Designing a minibinder for an FAD:protein FMN transferase

How can a small protein grip a surface where alanines, leucines and isoleucines lie among charged side chains and polar backbone groups? It must cover the nonpolar parts while compensating polar groups for any water they lose. This site on FAD:protein FMN transferase from Microbacteriaceae poses that problem to a 63-residue minibinder. All structures and binding outcomes here come from calculation, not measurement.

Target sequence: MREAYAEALAWRTATDGAFTPHRPDGVVDLSGTIKAQAIRAAGRLLDSAGCTDWLLAVGGDVLGRGGAGGGPWSVGIVDPADRTGLLCAVPLSAELRAVATSGTAERGEHVWRRPTERCAATFRQVSVVAPDILTADVLATAILAGGRLSLDSALERYDIDVLACTTEGELVVSDRLRGIVSAV

Starting binder: MTIEEAVERIIELFKQVRRIYAELYLGDDYEYVEDDEDTSTYRIGDNTLLITTDLEIRYRERR

Predicted structure:
Amino acid sequence: MREAYAEALAWRTATDGAFTPHRPDGVVDLSGTIKAQAIRAAGRLLDSAGCTDWLLAVGGDVLGRGGAGGGPWSVGIVDPADRTGLLCAVPLSAELRAVATSGTAERGEHVWRRPTERCAATFRQVSVVAPDILTADVLATAILAGGRLSLDSALERYDIDVLACTTEGELVVSDRLRGIVSAV
Amino acid sequence: MTIEEAVERIIELFKQVRRIYAELYLGDDYEYVEDDEDTSTYRIGDNTLLITTDLEIRYRERR
Repeated sequence: MREAYAEALAWRTATDGAFTPHRPDGVVDLSGTIKAQAIRAAGRLLDSAGCTDWLLAVGGDVLGRGGAGGGPWSVGIVDPADRTGLLCAVPLSAELRAVATSGTAERGEHVWRRPTERCAATFRQVSVVAPDILTADVLATAILAGGRLSLDSALERYDIDVLACTTEGELVVSDRLRGIVSAV
Repeated sequence: MTIEEAVERIIELFKQVRRIYAELYLGDDYEYVEDDEDTSTYRIGDNTLLITTDLEIRYRERR
């Protein structure tokens, strides 16, 4: 618990507050990091068992190793406007093993945001492909919360790919990802 | 360890995560009921609450 909270605080500092483990009312909300930390631990258990090819999916959060029968694992990104469909599929690689998706669609009034974001939201869904699941999760949350400035900062500072959907329904796809996603 | 042993440890890991989530969000007034592989059940007053592995809380009015 203490180490999980400390790790979340370190990410608040690293993202200049765009990610925070605190709700506006001051209540601690570790749901976005404790799940990712558990997925990371679960992956280590599979590795310790000698598994070389596996995929862990918990909701929209995915961590993988190896591939699926001769090709890389492929992870579908759900269309926030049509939950029965996919926007696209993204491949995992040895370098970018994780995908995390953060969004505000279909959550109703119980979705928590920083006070400054309640006035104008840029993105309704953000998916991040990253080397590890905690990085993917934190940055997806930070970009969703911080909008375009947080997106540009994250792409500059971290080796990630991003697929984001604006509140108007437009897709923002990072340059490297644009060349490798497959239409669905 | 074997793959089967790893899976069992993963199941137990997510049970612990759901319990931590309950302690963080349900405060001091909850009563633990049971764990399944993918849900944990708590009681607050007359309400039954389920916490899922994806850390969602679901209401069940009658148990």

What does R63N do at the binder's tail, where Arg63 has no lasting contact with the target? Predicted affinity is essentially unchanged. Asn63 also stays clear of the target, and the starting design is retained.

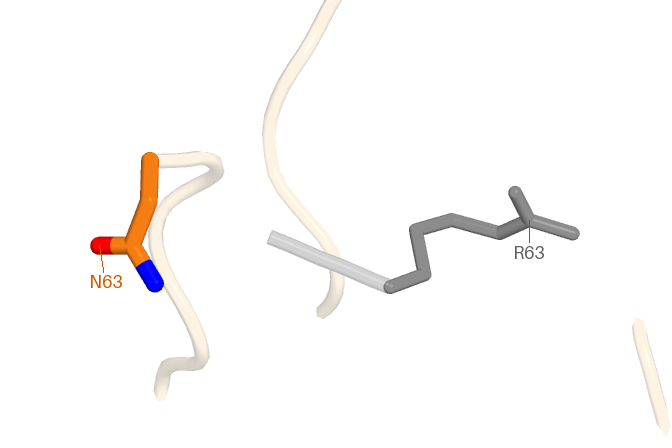
R63N, with the old binder overlaid on the new pose, the old side chain gray and the new orange; target residues, blue in close-ups, are too distant to appear. These views use one predicted model apiece and draw its polar contacts as dashes; the discussion ignores those that don't recur across predictions.

What follows from Y21G, in the binder's first helix, where Tyr21 rests against target Ser31? The modelled interaction gets weaker, and no reliable pose emerges. Glycine may cost both the ring's packing and some helix stability.

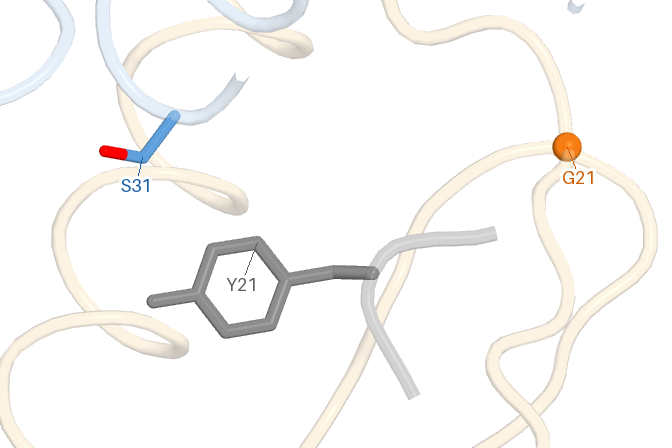
Y21G overlaid on the earlier pose, beside target Ser31.

How do I10R and L24Y fare together? In that helix, Ile10 meets target Ala42, Leu45 and Leu46, while Leu24 meets target Met1 and Leu30. The variant is a far poorer predicted binder and cannot be placed with confidence. Burying arginine's charge in a nonpolar patch is a plausible cause, though Tyr24 may contribute.

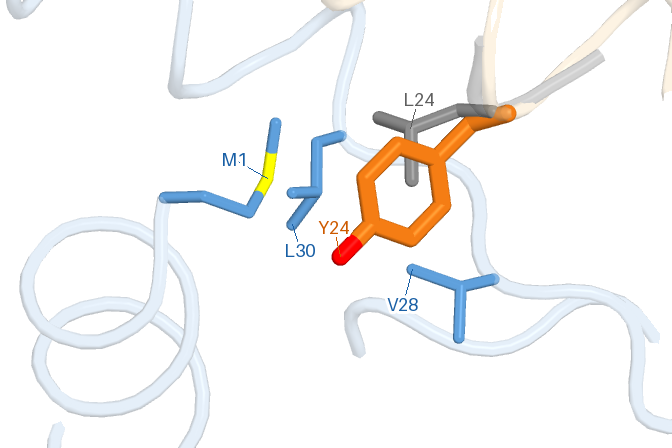
L24Y overlaid on the earlier pose, near target Met1, Val28 and Leu30.

What about I10F with L55I? Binder Ile10 occupies that same patch, and Leu55, in the fourth strand, grazes target Ser31, Ile34 and Lys35. Predicted affinity is lower. In a shifted pose, Phe10 contacts target Ala42 and Leu56, and Ile55 meets target Val58. Binder Asp54 trades its salt bridge to target Lys35 for a backbone hydrogen bond to Gly59. The ring may fit the patch less well, but this step does not separate the mutations.

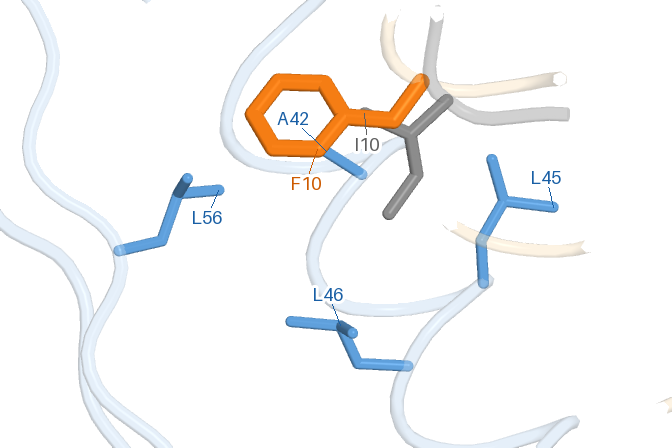
I10F among target Ala42, Leu45, Leu46 and Leu56.

Does V7I matter, at a helix position with no persistent target contact? The calculation is about indifferent. Ile7 makes no steady contact either. Binder Asp54 loses its salt bridge to target Lys35, suggesting that this pairing is dispensable.

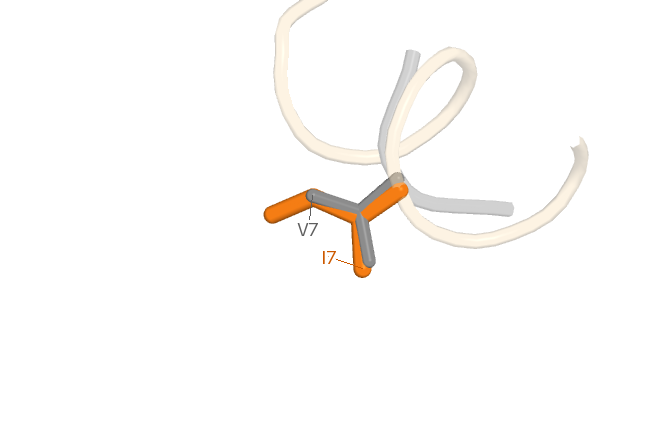
V7I, with no target residue near enough to show.

What happens with L13Y and V17K? On the binder helix, Leu13 covers target Ala38, Ala41 and Ala42, and Val17 touches target Ile34. The pair is predicted to destabilize the complex greatly, leaving no dependable pose. Tyrosine may crowd the alanines, and lysine may bring charge against a nonpolar surface; either could be responsible.

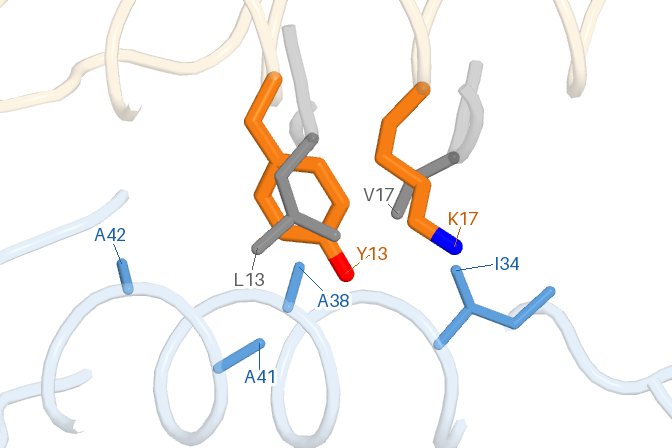
L13Y and V17K with target Ile34, Ala38, Ala41 and Ala42.

How does removing a hydroxyl through Y25F play out? Binder Tyr25 hydrogen-bonds to target Asp29 and to the backbone of Val28, Asp29 and Leu30. Predicted affinity holds about level. Phe25 merely brushes target His110, so those bonds seem to add little, perhaps because water serves the same groups equally well.

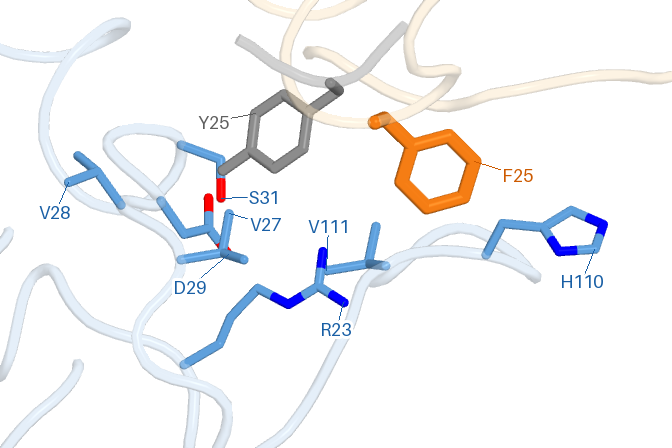
Y25F with target residues including Val28, Asp29, Ser31 and His110.

What comes of T53I, in a binder loop where Thr53 lightly touches target Lys35 and Val58? The modelled interaction gets much stronger, making this the best design so far. Ile53 itself only grazes Val58, but the pose shifts. Binder Asp54 and Glu56 gain backbone hydrogen bonds to target Gly59 and Ala57, respectively, and binder Ala6 reaches target Leu46. The salt bridge to target Lys35 and a hydrogen bond to Asp29 disappear. Isoleucine may favor an extended backbone that pairs with the target strand.

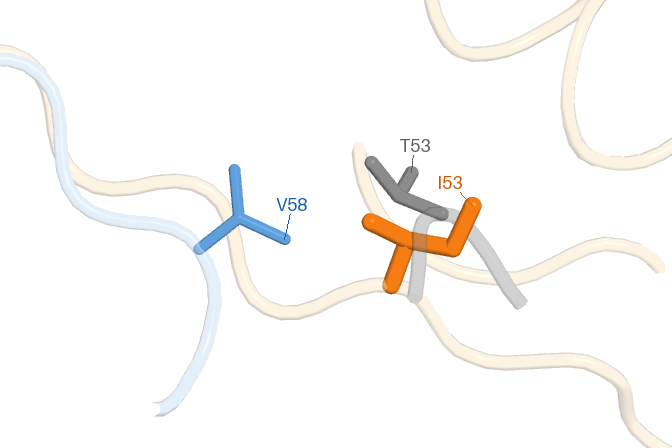
T53I beside target Val58.

With Ile53 carried forward, what does I3Y do where the helix skims target Ala49 and Cys51? It is a comparable predicted binder and is not kept. Tyr3 settles against target Leu46 and Cys51, while binder Ala6 and Tyr59 lose their contacts with those residues, so gains and losses may cancel.

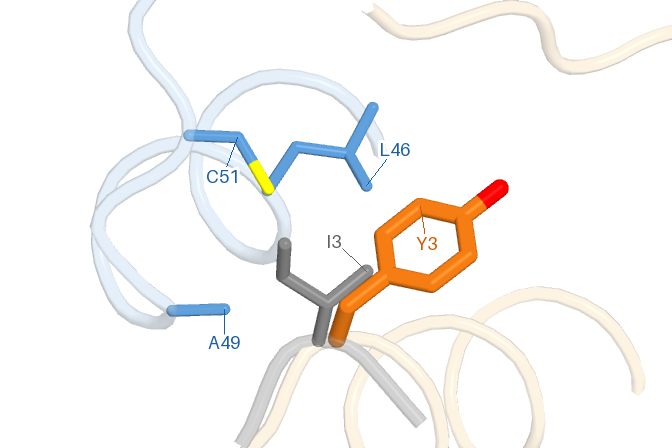
I3Y near target Leu46, Ala49 and Cys51.

What is the effect of L49V and L50K in the binder's third strand, where neither leucine steadily touches the target? The pair is favored by the calculation and joins the best design so far. Neither new residue engages the target, although binder Leu55 now packs against target Val58 and binder Ala6 leaves target Leu46. The contacts do not clearly explain the gain, and neither mutation can be credited alone.

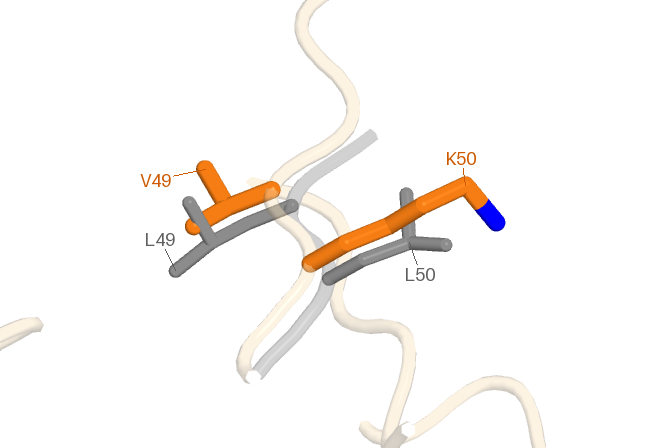
L49V and L50K, with no target residue within drawing range.

Does lengthening an acidic side chain with D28E matter, in a binder loop with no steady target contact at that position? Predicted affinity hardly moves. Glu28 keeps the charge and likewise stays off the interface.

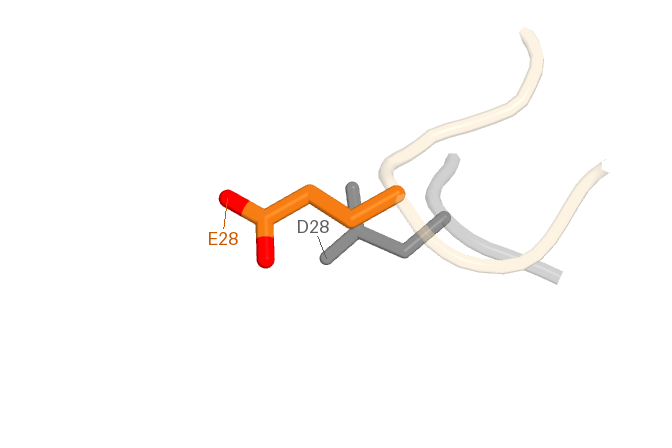
D28E, with no target residue close by.

How do D54E and L55I behave together? Binder Asp54 skims target Ala57, Val58 and Gly59, and Leu55 leans on that valine. The modelled interaction is about as strong as before. Glu54 makes a backbone hydrogen bond to target Gly59, while Ile55 only grazes the target strand, possibly an even trade.

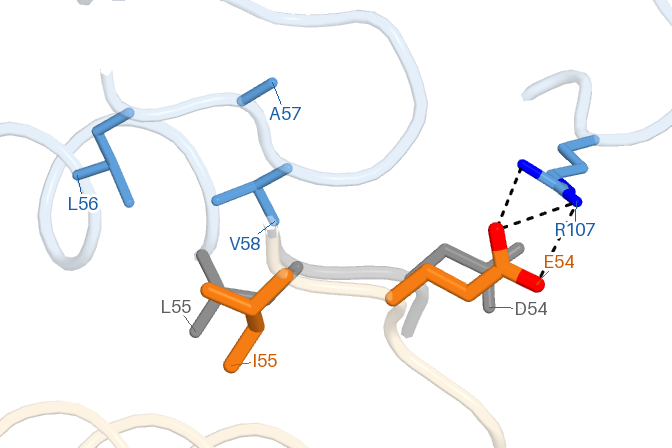
D54E and L55I with target Leu56, Ala57, Val58 and Arg107.

What if Y21F accompanies I44L? Binder Tyr21 lies against target Ser31, while Ile44, in the second strand, has no regular target partner. The calculation shows no real preference. Phe21 preserves the Ser31 contact and Leu44 remains uninvolved. Set beside the glycine result, this suggests that the ring or its support of the helix matters more than the hydroxyl.

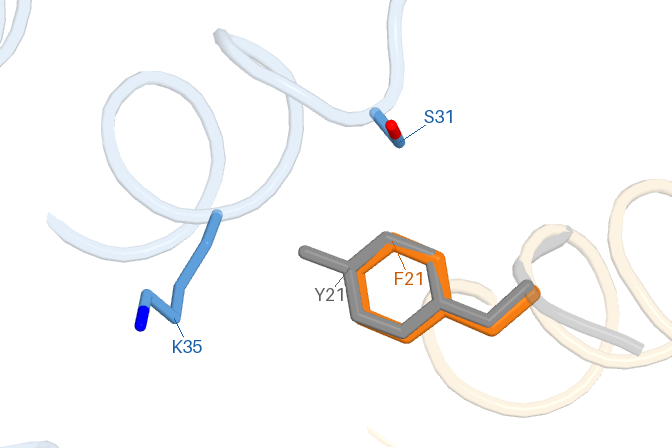
Y21F near target Ser31 and Lys35.

Where do L24Q and Y59F lead? Binder Leu24 now just brushes target Asp29 and Ser31, and Tyr59, in the fourth strand, contacts target Cys51 and Trp54. Predicted affinity is similar. Gln24 stays peripheral, while Phe59 keeps both partners and adds target Leu46, so the aromatic packing appears to survive.

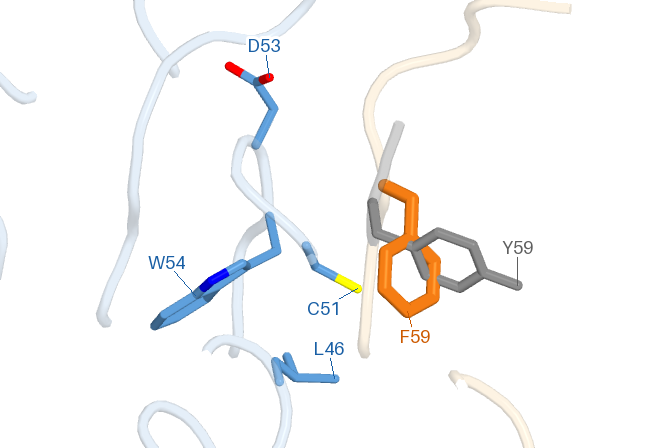
Y59F with target Leu46, Cys51, Asp53 and Trp54.

And what does Y59F do alone, at that contact with target Cys51 and Trp54? The modelled complex is about equally stable. Phe59 again adds target Leu46, while binder Arg62 loses its salt bridge to target Asp53. The hydroxyl seems unnecessary.

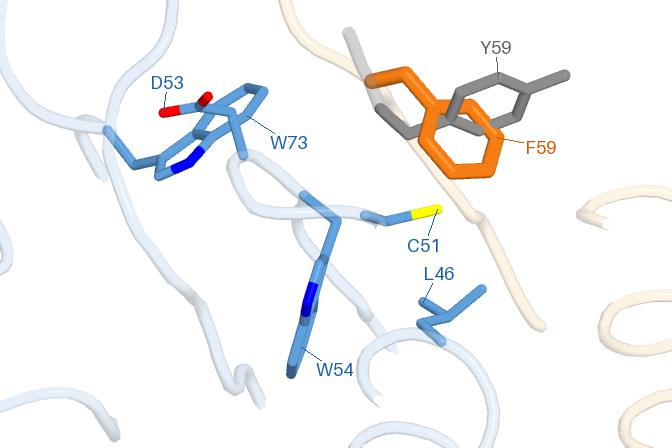
Y59F among target Leu46, Cys51, Asp53, Trp54 and Trp73.

How does D54E fare by itself, where the aspartate skims target Ala57 through Gly59? It is neither favored nor disfavored by the calculation. Glu54 forms the backbone bond to target Gly59, but binder Leu55 loses its packing against target Val58, which may offset it.

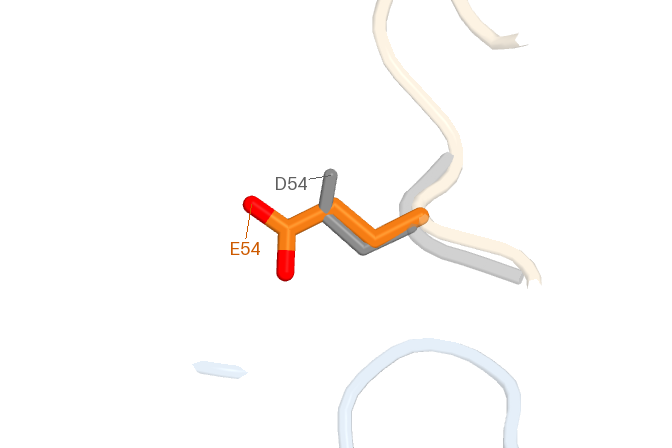
D54E, shown without target residues because none is close enough.

What does L55I do unaccompanied, given that binder Leu55 rests on target Val58? Predicted binding stays much the same. Ile55 lightly touches target Leu56 and Ala57, and binder Ile57 gains target Leu46. Either isomer seems acceptable, which points toward Phe10 in the earlier paired loss, although that step began from a different design.

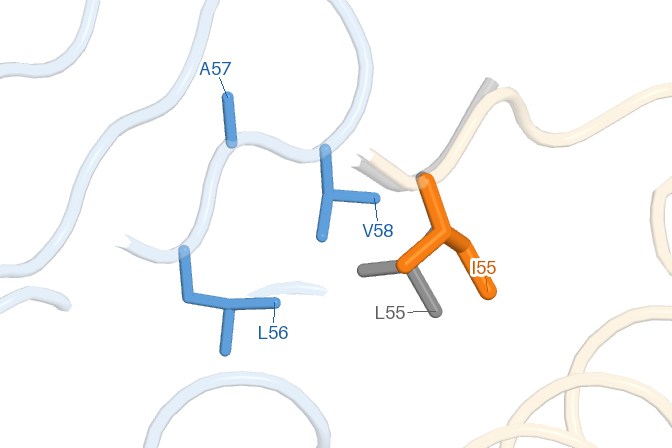
L55I beside target Leu56, Ala57 and Val58.

What results from L24Q alone, where the leucine grazes target Asp29 and Ser31? There is no appreciable change in predicted affinity. Gln24 brushes the same residues plus target Arg23, consistent with a tolerant position at the rim.

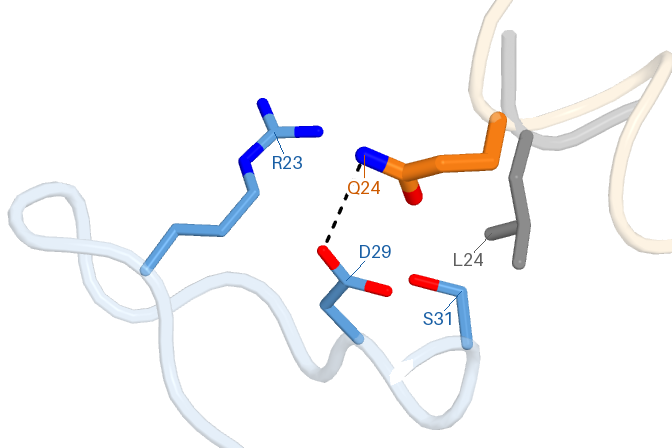
L24Q near target Arg23, Asp29 and Ser31.

The best design overall carries L49V, L50K and T53I, and is a far better predicted binder than the start.

Final binder: MTIEEAVERIIELFKQVRRIYAELYLGDDYEYVEDDEDTSTYRIGDNTVKITIDLEIRYRERR

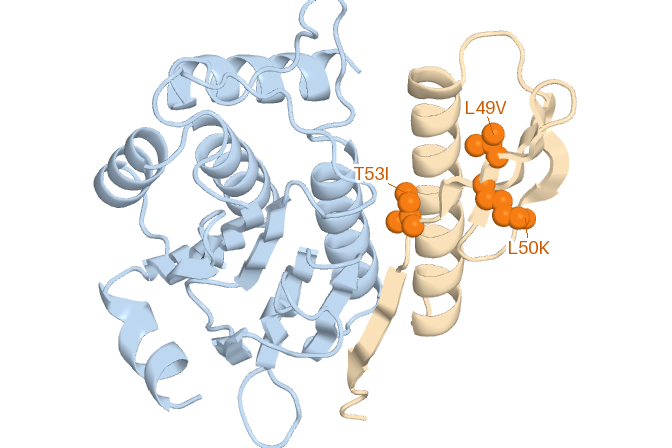
The final complex, with the target pale blue, the binder pale orange and the mutated side chains as orange spheres.

What, then, does this target want? The predictions favor a nonpolar helix face, with binder Ile10, Leu13, Phe14 and Val17 covering the target helix between Ile34 and Leu46, and an aromatic ring at binder position 21 against target Ser31. They also favor strand pairing, in which binder Glu56, Arg58 and Arg60 make backbone hydrogen bonds to target Ala57, Leu55 and Asp53. Along that binder strand, aliphatic residues at 55 and 57 and an aromatic at 59 supply packing, while Arg60 and Arg62 form salt bridges with target Asp53.

Isoleucine at binder position 53 and the Val49 and Lys50 pair are favored too, apparently indirectly, whereas the hydroxyls at 21, 25 and 59 look optional. The predictions argue against glycine at 21 and, on the evidence of paired mutations, against added bulk or charge at 10, 13 and 17.